# Editing a helical minibinder against Finegoldia thioredoxin

The target was a thioredoxin from Finegoldia, or possibly one domain of that protein. The binding site lay mostly on loops, with a short helical stretch alongside, and combined hydrophobic surface with a charged edge.

Target sequence: MKKFKKSDINSKIFNKGDKVLFFHADGICPCIPAKNDLEDIEKSFQGEIEFYEYLAKKVREIDKDEIITHYEALPLPTTLFIKDGKIIDRLVGDNSKSTYRNYANKLLDE

Starting minibinder, 63 residues: PNRKEEIKKMYEKYSGREEELEKEFDKELEKFEEEKDEEKRKEIFDIIQAFLIVKAQLRKAKQ

Modelled complex:
């Protein structure tokens, strides 16, 4: 997955087309199943959906994190499904691979 | 689970008591860093996330 950065929030590249944005934290968040599932389904959507991840590194300051605040991404993990800069769907917590795939397909159809 | 009610109660408890909120949050972070058992770490992490949500809500309310 691509690394999401603050400059992407308003970029033409990020705000055009279909995107998945995955929020997680290593060492604090047990997000590994969701990350693995998203990395697996990313392969099926190459050229159609771009997958991004944002790793929250400073848990103590996460309520001040501008990216987390902008997307209201708590609790972790959270996955956003975005079309042309608009959040179409939000999944909170770990979900099954089939659930992530179904939401990615729904994103394409909207 | 019913995390929404817990978060609402915490918001009401800590509104205007942000120094107390920070002290309790720091205690949970210390517990998490010291805990070795994976299931207990998950339980503490859920509490940490509830604190983070409340902290974010209180910050937004000041704007």
């Amino acid at each position: 997955m691509k690394k999401f950065k603050k400059s992407d929030i308003n970029s033409k590249i990020f705000n055009k087309g279909d995107k998945v944005l995955f929020f997680h934290a290593d060492g604090i968040c047990p997000c590994i199943p969701a990350k693995n599932d998203l990395e697996d389904i990313e392969k099926s959507f190459q050229g159609e959906i771009e997958f991004y991840e944002y790793l929250a590194k400073k848990v103590r300051e996460i309520d001040k994190d501008e990216i987390i605040t902008h997307y209201e991404a708590l609790p972790l993990p959270t996955t956003l499904f975005i079309k042309d800069g608009k959040i179409i769907d939000r999944l909170v917590g770990d979900n099954s691979k089939s659930t992530y795939r179904n939401y990615a397909n729904k994103l394409l159809d909207e | 689970p019913n995390r929404k009610e817990e978060i609402k109660k915490m918001y009401e408890k800590y509104s205007g008591r942000e120094e107390e909120l920070e002290k309790e949050f720091d205690k949970e972070l210390e517990k998490f860093e010291e805990e070795k058992d994976e299931e207990k770490r998950k339980e503490i992490f859920d509490i940490i996330q509830a604190f983070l949500i409340v902290k974010a809500q209180l910050r937004k309310a000041k704007q």

Every structure and binding outcome here came from computation rather than experiment.

On the target, loop residues Ile28, Pro30, Val59, Leu74, Pro75 and Leu76 supplied much of the nonpolar surface, together with helical Ile62. Arg60, Asp63 and Lys64 made the charged edge. The starting binder met this site with its second and third helices. Each trial made one edit to the working design, meaning the best design found up to that point.

## Trial 1: F45W

Carrying F45W, the binder was predicted to attach about as firmly as the starting design. Phe45, on the binder's third helix, lay against target Ile28 and Pro30. Tryptophan kept those contacts, reached target Leu76 and hydrogen-bonded to its backbone, while binder Ala56 settled against target Asp63. There was evidently room for a larger ring, but the added contacts brought no clear benefit, and Phe45 stayed.

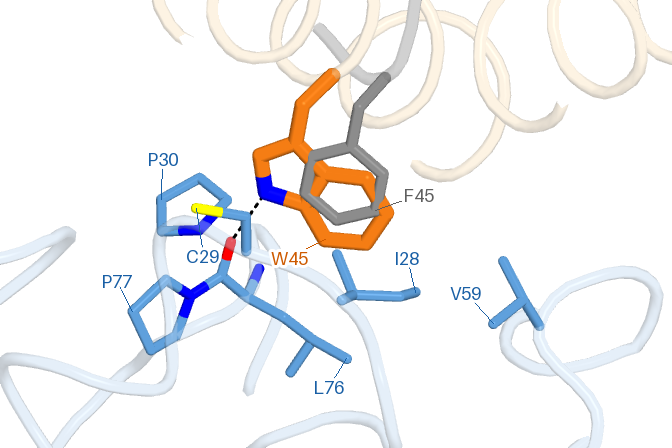
F45W near target Ile28, Pro30 and Leu76, with the old side chain in gray, the new one in orange and target residues in blue. In every panel, a dashed line is a polar contact in that particular model; the discussion ignores those that don't recur across predictions.

## Trial 2: F32Y

F32Y yielded a binder expected to grip about as firmly as the working design. On the second helix, Phe32 rested against target Ile28, whereas tyrosine made a hydrogen bond to the backbone of target Gly27. Exchanging a nonpolar contact for a polar one seems to have been an even trade, and the edit was not kept.

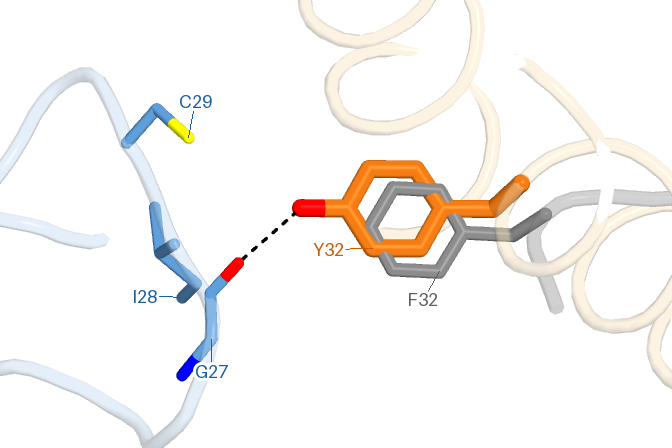
F32Y beside target Gly27, Ile28 and Cys29.

## Trial 3: R59N

R59N was flagged as making little difference to predicted affinity. Binder Arg59, late in the third helix, formed a salt bridge with target Asp63 but also leaned on the positively charged target Lys64. Asparagine made only a hydrogen bond to Asp63. Losing an attraction and a repulsion together may have balanced out. Arginine was retained.

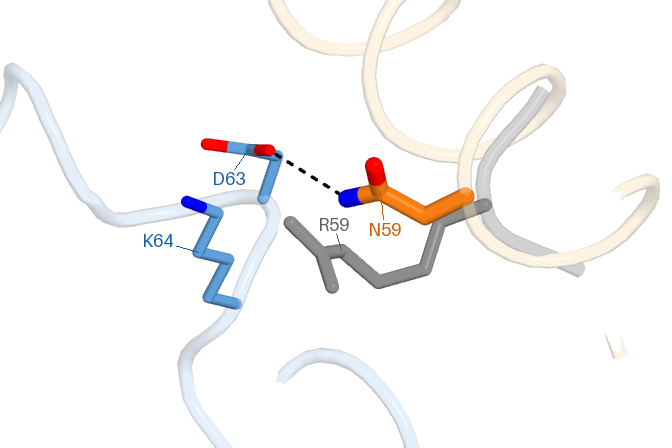
R59N with target Asp63 and Lys64.

## Trial 4: Q49W

With Q49W in place, the binder was predicted to fall far short of the working design. Gln49, midway along the third helix, sat against target Pro75 and Leu76 and hydrogen-bonded to the Leu76 backbone. The tryptophan variant could not be placed reliably on the target, so there were no new contacts to inspect. A bulky, rigid indole probably could not fit where a slender amide had met the main chain. The edit was dropped.

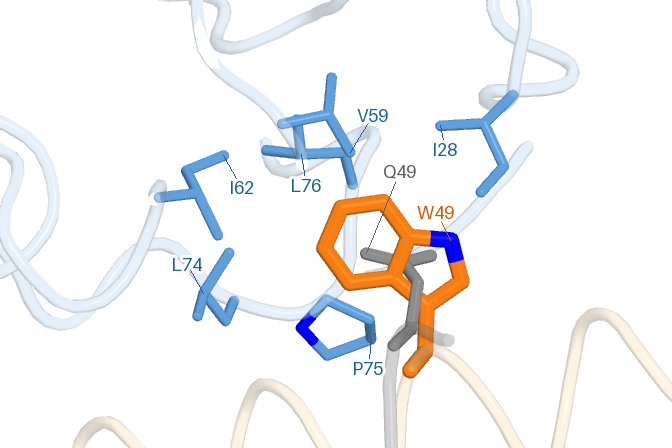
Q49W among target residues including Leu74, Pro75 and Leu76.

## Trial 5: L52E

Carrying L52E, the binder was expected to attach less firmly. Leu52, a turn further along the third helix, contacted target Ile62. Glutamate preserved that contact and added a hydrogen bond to the backbone of target Asp63, but brought its negative charge close to that aspartate. Repulsion, and the cost of stripping water from a carboxylate, likely outweighed the new bond. Leucine stayed.

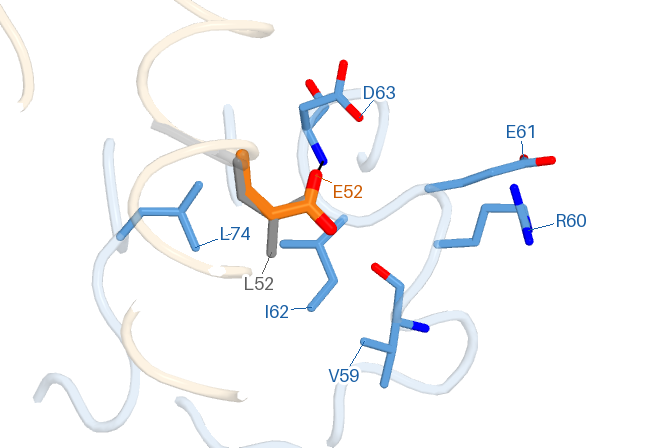
L52E near target Val59, Ile62, Asp63 and Leu74.

## Trial 6: Q49N

Q49N yielded a binder predicted to grip more firmly than the working design. Asparagine, shorter by a methylene, kept glutamine's contacts with target Pro75 and Leu76, including the backbone hydrogen bond. Elsewhere, binder Leu29 gained contact with target Val59, and binder Leu52 with target Leu74. The shorter amide may have let the helices sit closer while preserving the polar anchor. Q49N was carried forward into the working design.

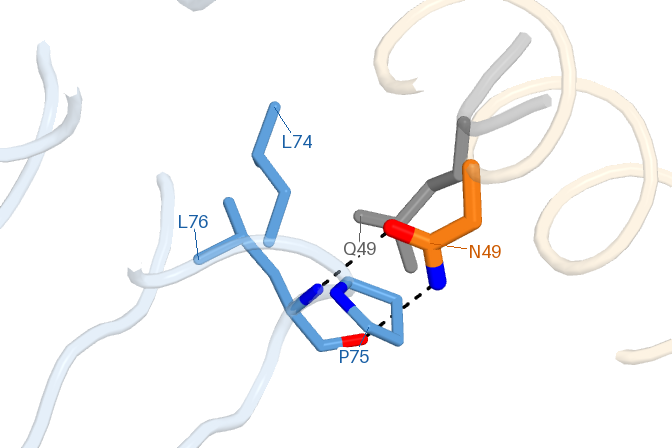
Q49N alongside target Leu74, Pro75 and Leu76.

## Trial 7: N49V

N49V was flagged for a large predicted loss of affinity. It removed the amide that had hydrogen-bonded to target Leu76, and no dependable bound arrangement emerged. Valine is close to asparagine in size, but branches near the main chain and has no side-chain hydrogen-bonding group. Taken with the tryptophan result, this suggested that the position needed suitable polarity as well as shape. Asn49 remained.

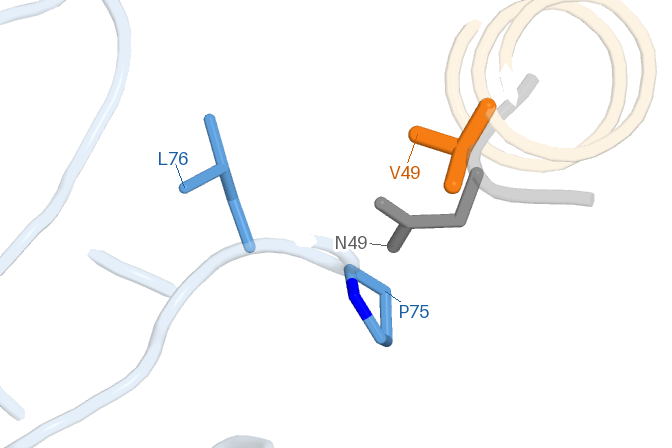
N49V with target Pro75 and Leu76.

## Trial 8: R3V

With R3V in place, the binder roughly matched the working design in predicted binding. Arg3, on the first helix, only grazed target Val92, and valine made no persistent contact. A residue so peripheral probably had little to lose, and the edit was not adopted.

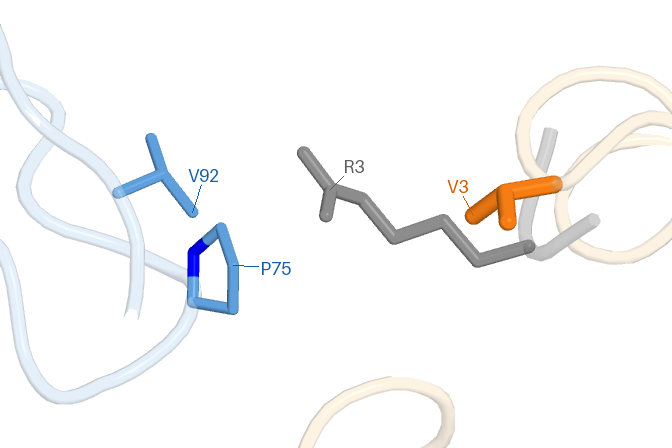
R3V shown with target Pro75 and Val92.

## Trial 9: K55Y

Carrying K55Y, the binder was predicted to attach far less firmly. Lys55, on the third helix, lay along target Asp63 and formed a salt bridge with it. With tyrosine, the binder's placement became uncertain. The edit both removed a complementary charge and introduced a broad ring, and either could have contributed. Lysine was kept.

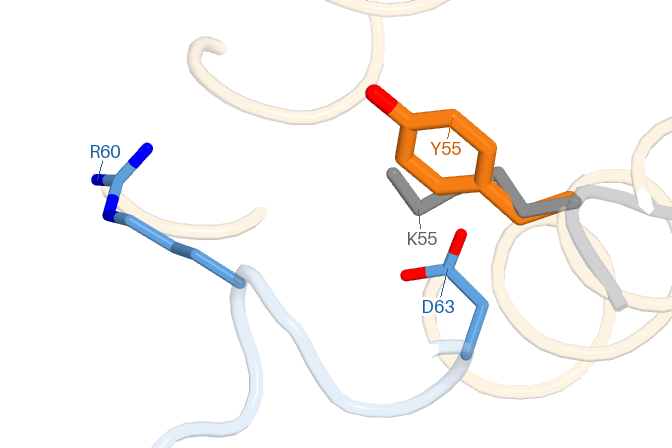
K55Y near target Arg60 and Asp63.

## Trial 10: K42L

K42L yielded a binder whose computed grip was about that of the working design. Lys42, early in the third helix, by then only brushed target Pro30, while leucine made fuller contact. A nonpolar side chain suits a proline ring, but this patch was perhaps too exposed to matter much. The working design was unchanged.

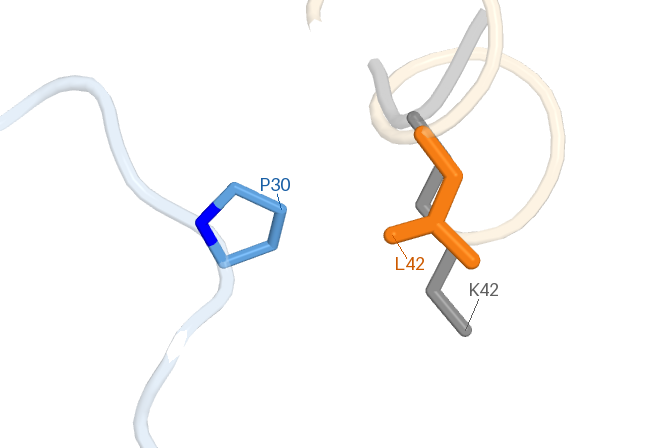
K42L beside target Pro30.

## Trial 11: A56F

A56F was flagged as roughly neutral for predicted affinity. Ala56, on the third helix, scarcely reached target Asp63 and Leu74. Phenylalanine extended onto target Thr69 and Leu74, and binder Leu29 picked up target Ile28. The contacts did not explain why this extra packing failed to help. Alanine stayed.

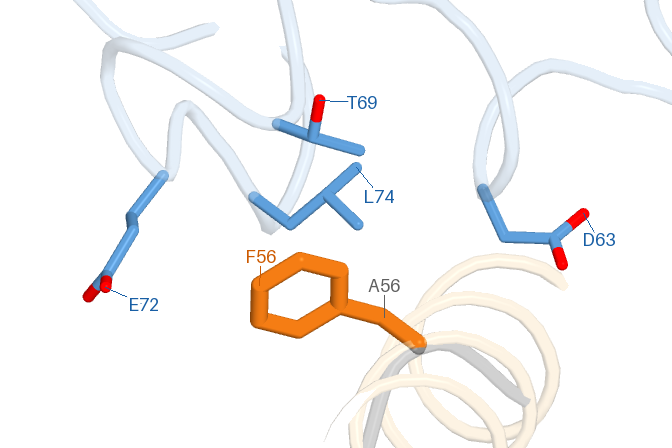
A56F among target Asp63, Thr69, Glu72 and Leu74.

## Trial 12: R3L

With R3L in place, the binder was predicted to perform about as well as the working design. Like valine, leucine gave up arginine's glancing touch on target Val92 and found no lasting partner. Binder Asn49 also lost its packing against target Leu76, without evident cost. Position 3 again looked peripheral, and the edit was set aside.

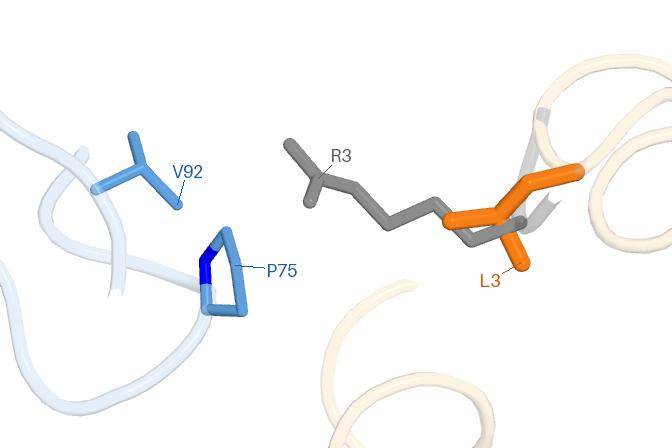
R3L shown with target Pro75 and Val92.

## Trial 13: K55N

Carrying K55N, the binder was expected to hold the target less firmly. Asparagine still touched target Asp63 but, being neutral, could not reproduce lysine's salt bridge. Since both replacements at this position removed the charge and both did worse, the ion pair probably mattered, and tyrosine's bulk may have accounted for its steeper loss. Lys55 was retained.

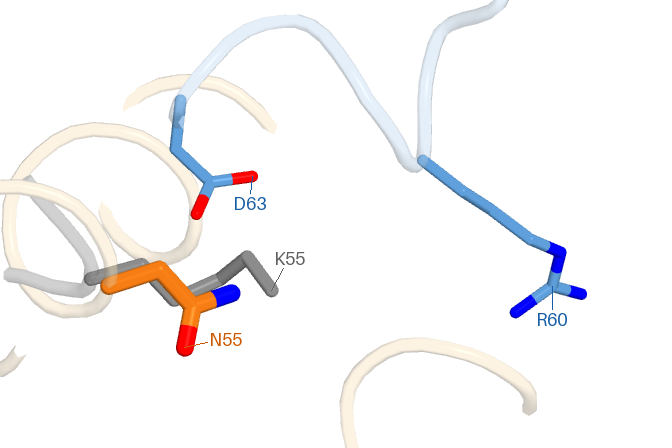
K55N near target Arg60 and Asp63.

## Trial 14: L52F

L52F yielded a binder modelled to grip about as firmly as the working design. Leu52 lay against target Ile62 and Leu74. Phenylalanine kept both and reached target Val59, but binder Leu29 lost its own contact with that valine. The ring suited the nonpolar surroundings, yet may only have redistributed the packing. It was not kept.

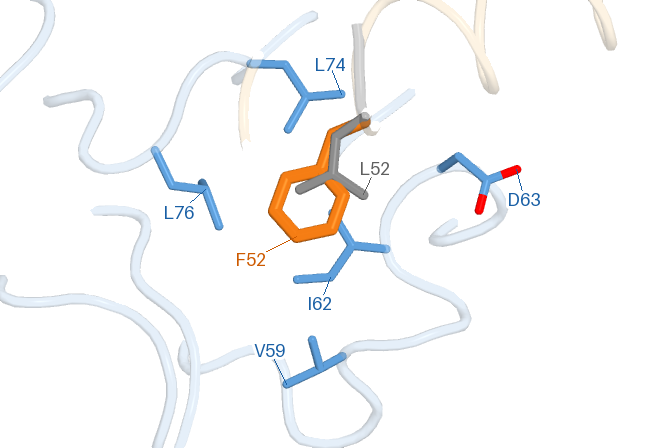
L52F among target Val59, Ile62, Leu74 and Leu76.

## Trial 15: L52M

L52M was flagged for a predicted gain in affinity. Methionine retained leucine's contacts with target Ile62 and Leu74 and extended to target Val59 and Leu76. Binder Leu29 again lost Val59, but this time binder Phe25 took it up. Binder Ile53 also gained packing against target Leu74, and binder Lys55 hydrogen-bonded to the backbone of target Arg60.

A flexible, unbranched side chain probably followed this hydrophobic hollow better than branched leucine or rigid phenylalanine, without the charge that glutamate had brought. L52M joined Q49N in the working design.

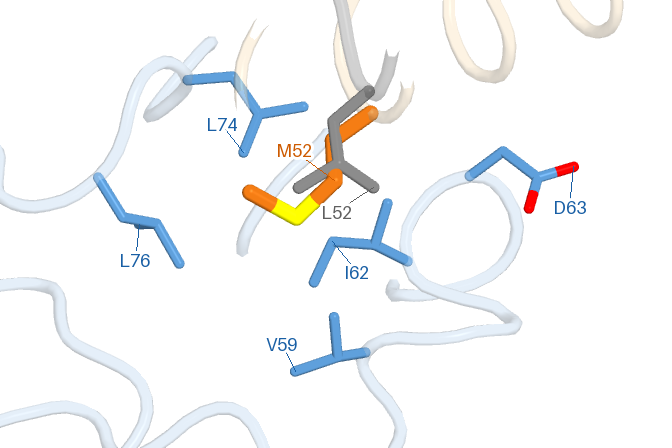
L52M among target Val59, Ile62, Leu74 and Leu76.

## Trial 16: F25D

With F25D in place, the binder was predicted to underperform the working design by a wide margin. Phe25, on the second helix, covered target Val59 and Arg60, whereas aspartate made no stable contact. The losses spread to the third helix: binder Met52 let go of target Leu76, binder Ile53 left target Leu74, and binder Lys55 lost its hydrogen bond to target Arg60. A nearby arginine was thus not enough to make an acid useful, and the ring probably helped seat the wider interface. Phe25 stayed.

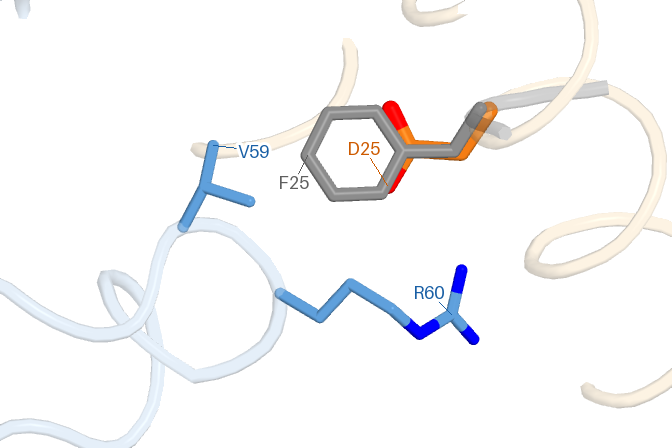
F25D beside target Val59 and Arg60.

## The final design: Q49N and L52M

The best design carried Q49N and L52M. It was predicted to bind far better than the starting design, and its interface was modelled with confidence.

Final sequence: PNRKEEIKKMYEKYSGREEELEKEFDKELEKFEEEKDEEKRKEIFDIINAFMIVKAQLRKAKQ

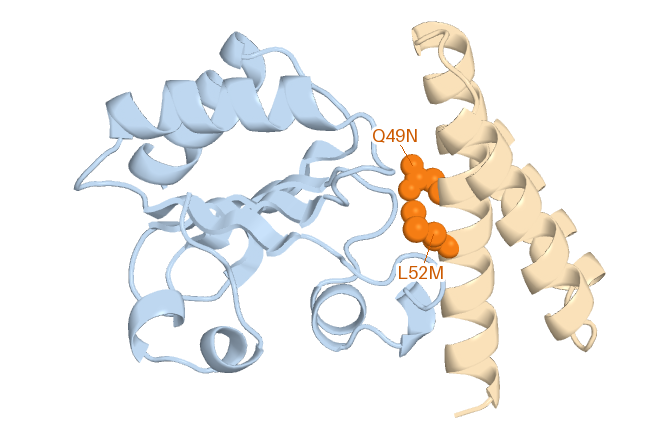
The whole final complex, with the target in pale blue, the binder in pale orange and the side chains changed by Q49N and L52M as orange spheres.

## What this target wanted from a binder

The predictions favored a closely fitted hydrophobic interface with a polar anchor. At binder position 49 they preferred an amide able to hydrogen-bond to the backbone of target Leu76, with asparagine ahead of glutamine. At position 52 they preferred a flexible nonpolar chain, with methionine spanning target Val59, Ile62, Leu74 and Leu76. Toward the charged edge, they favored keeping phenylalanine at position 25, over target Val59 and Arg60, and lysine at position 55, paired with target Asp63.

Binder Phe32 and Phe45 covered target Ile28 and Pro30, and each tolerated the other aromatic residue tried there. Binder Asp26 and Leu29 engaged target Arg60, and binder Ile53 lay on target Leu74 and Pro75, but none was edited, so their importance remained untested. The edits at binder positions 3, 42, 56 and 59 made little difference, even when they added contacts.

The predictions argued against a bulky or purely nonpolar residue at binder position 49, an acid in place of the hydrophobic residues at 25 or 52, and removal of the positive charge at 55.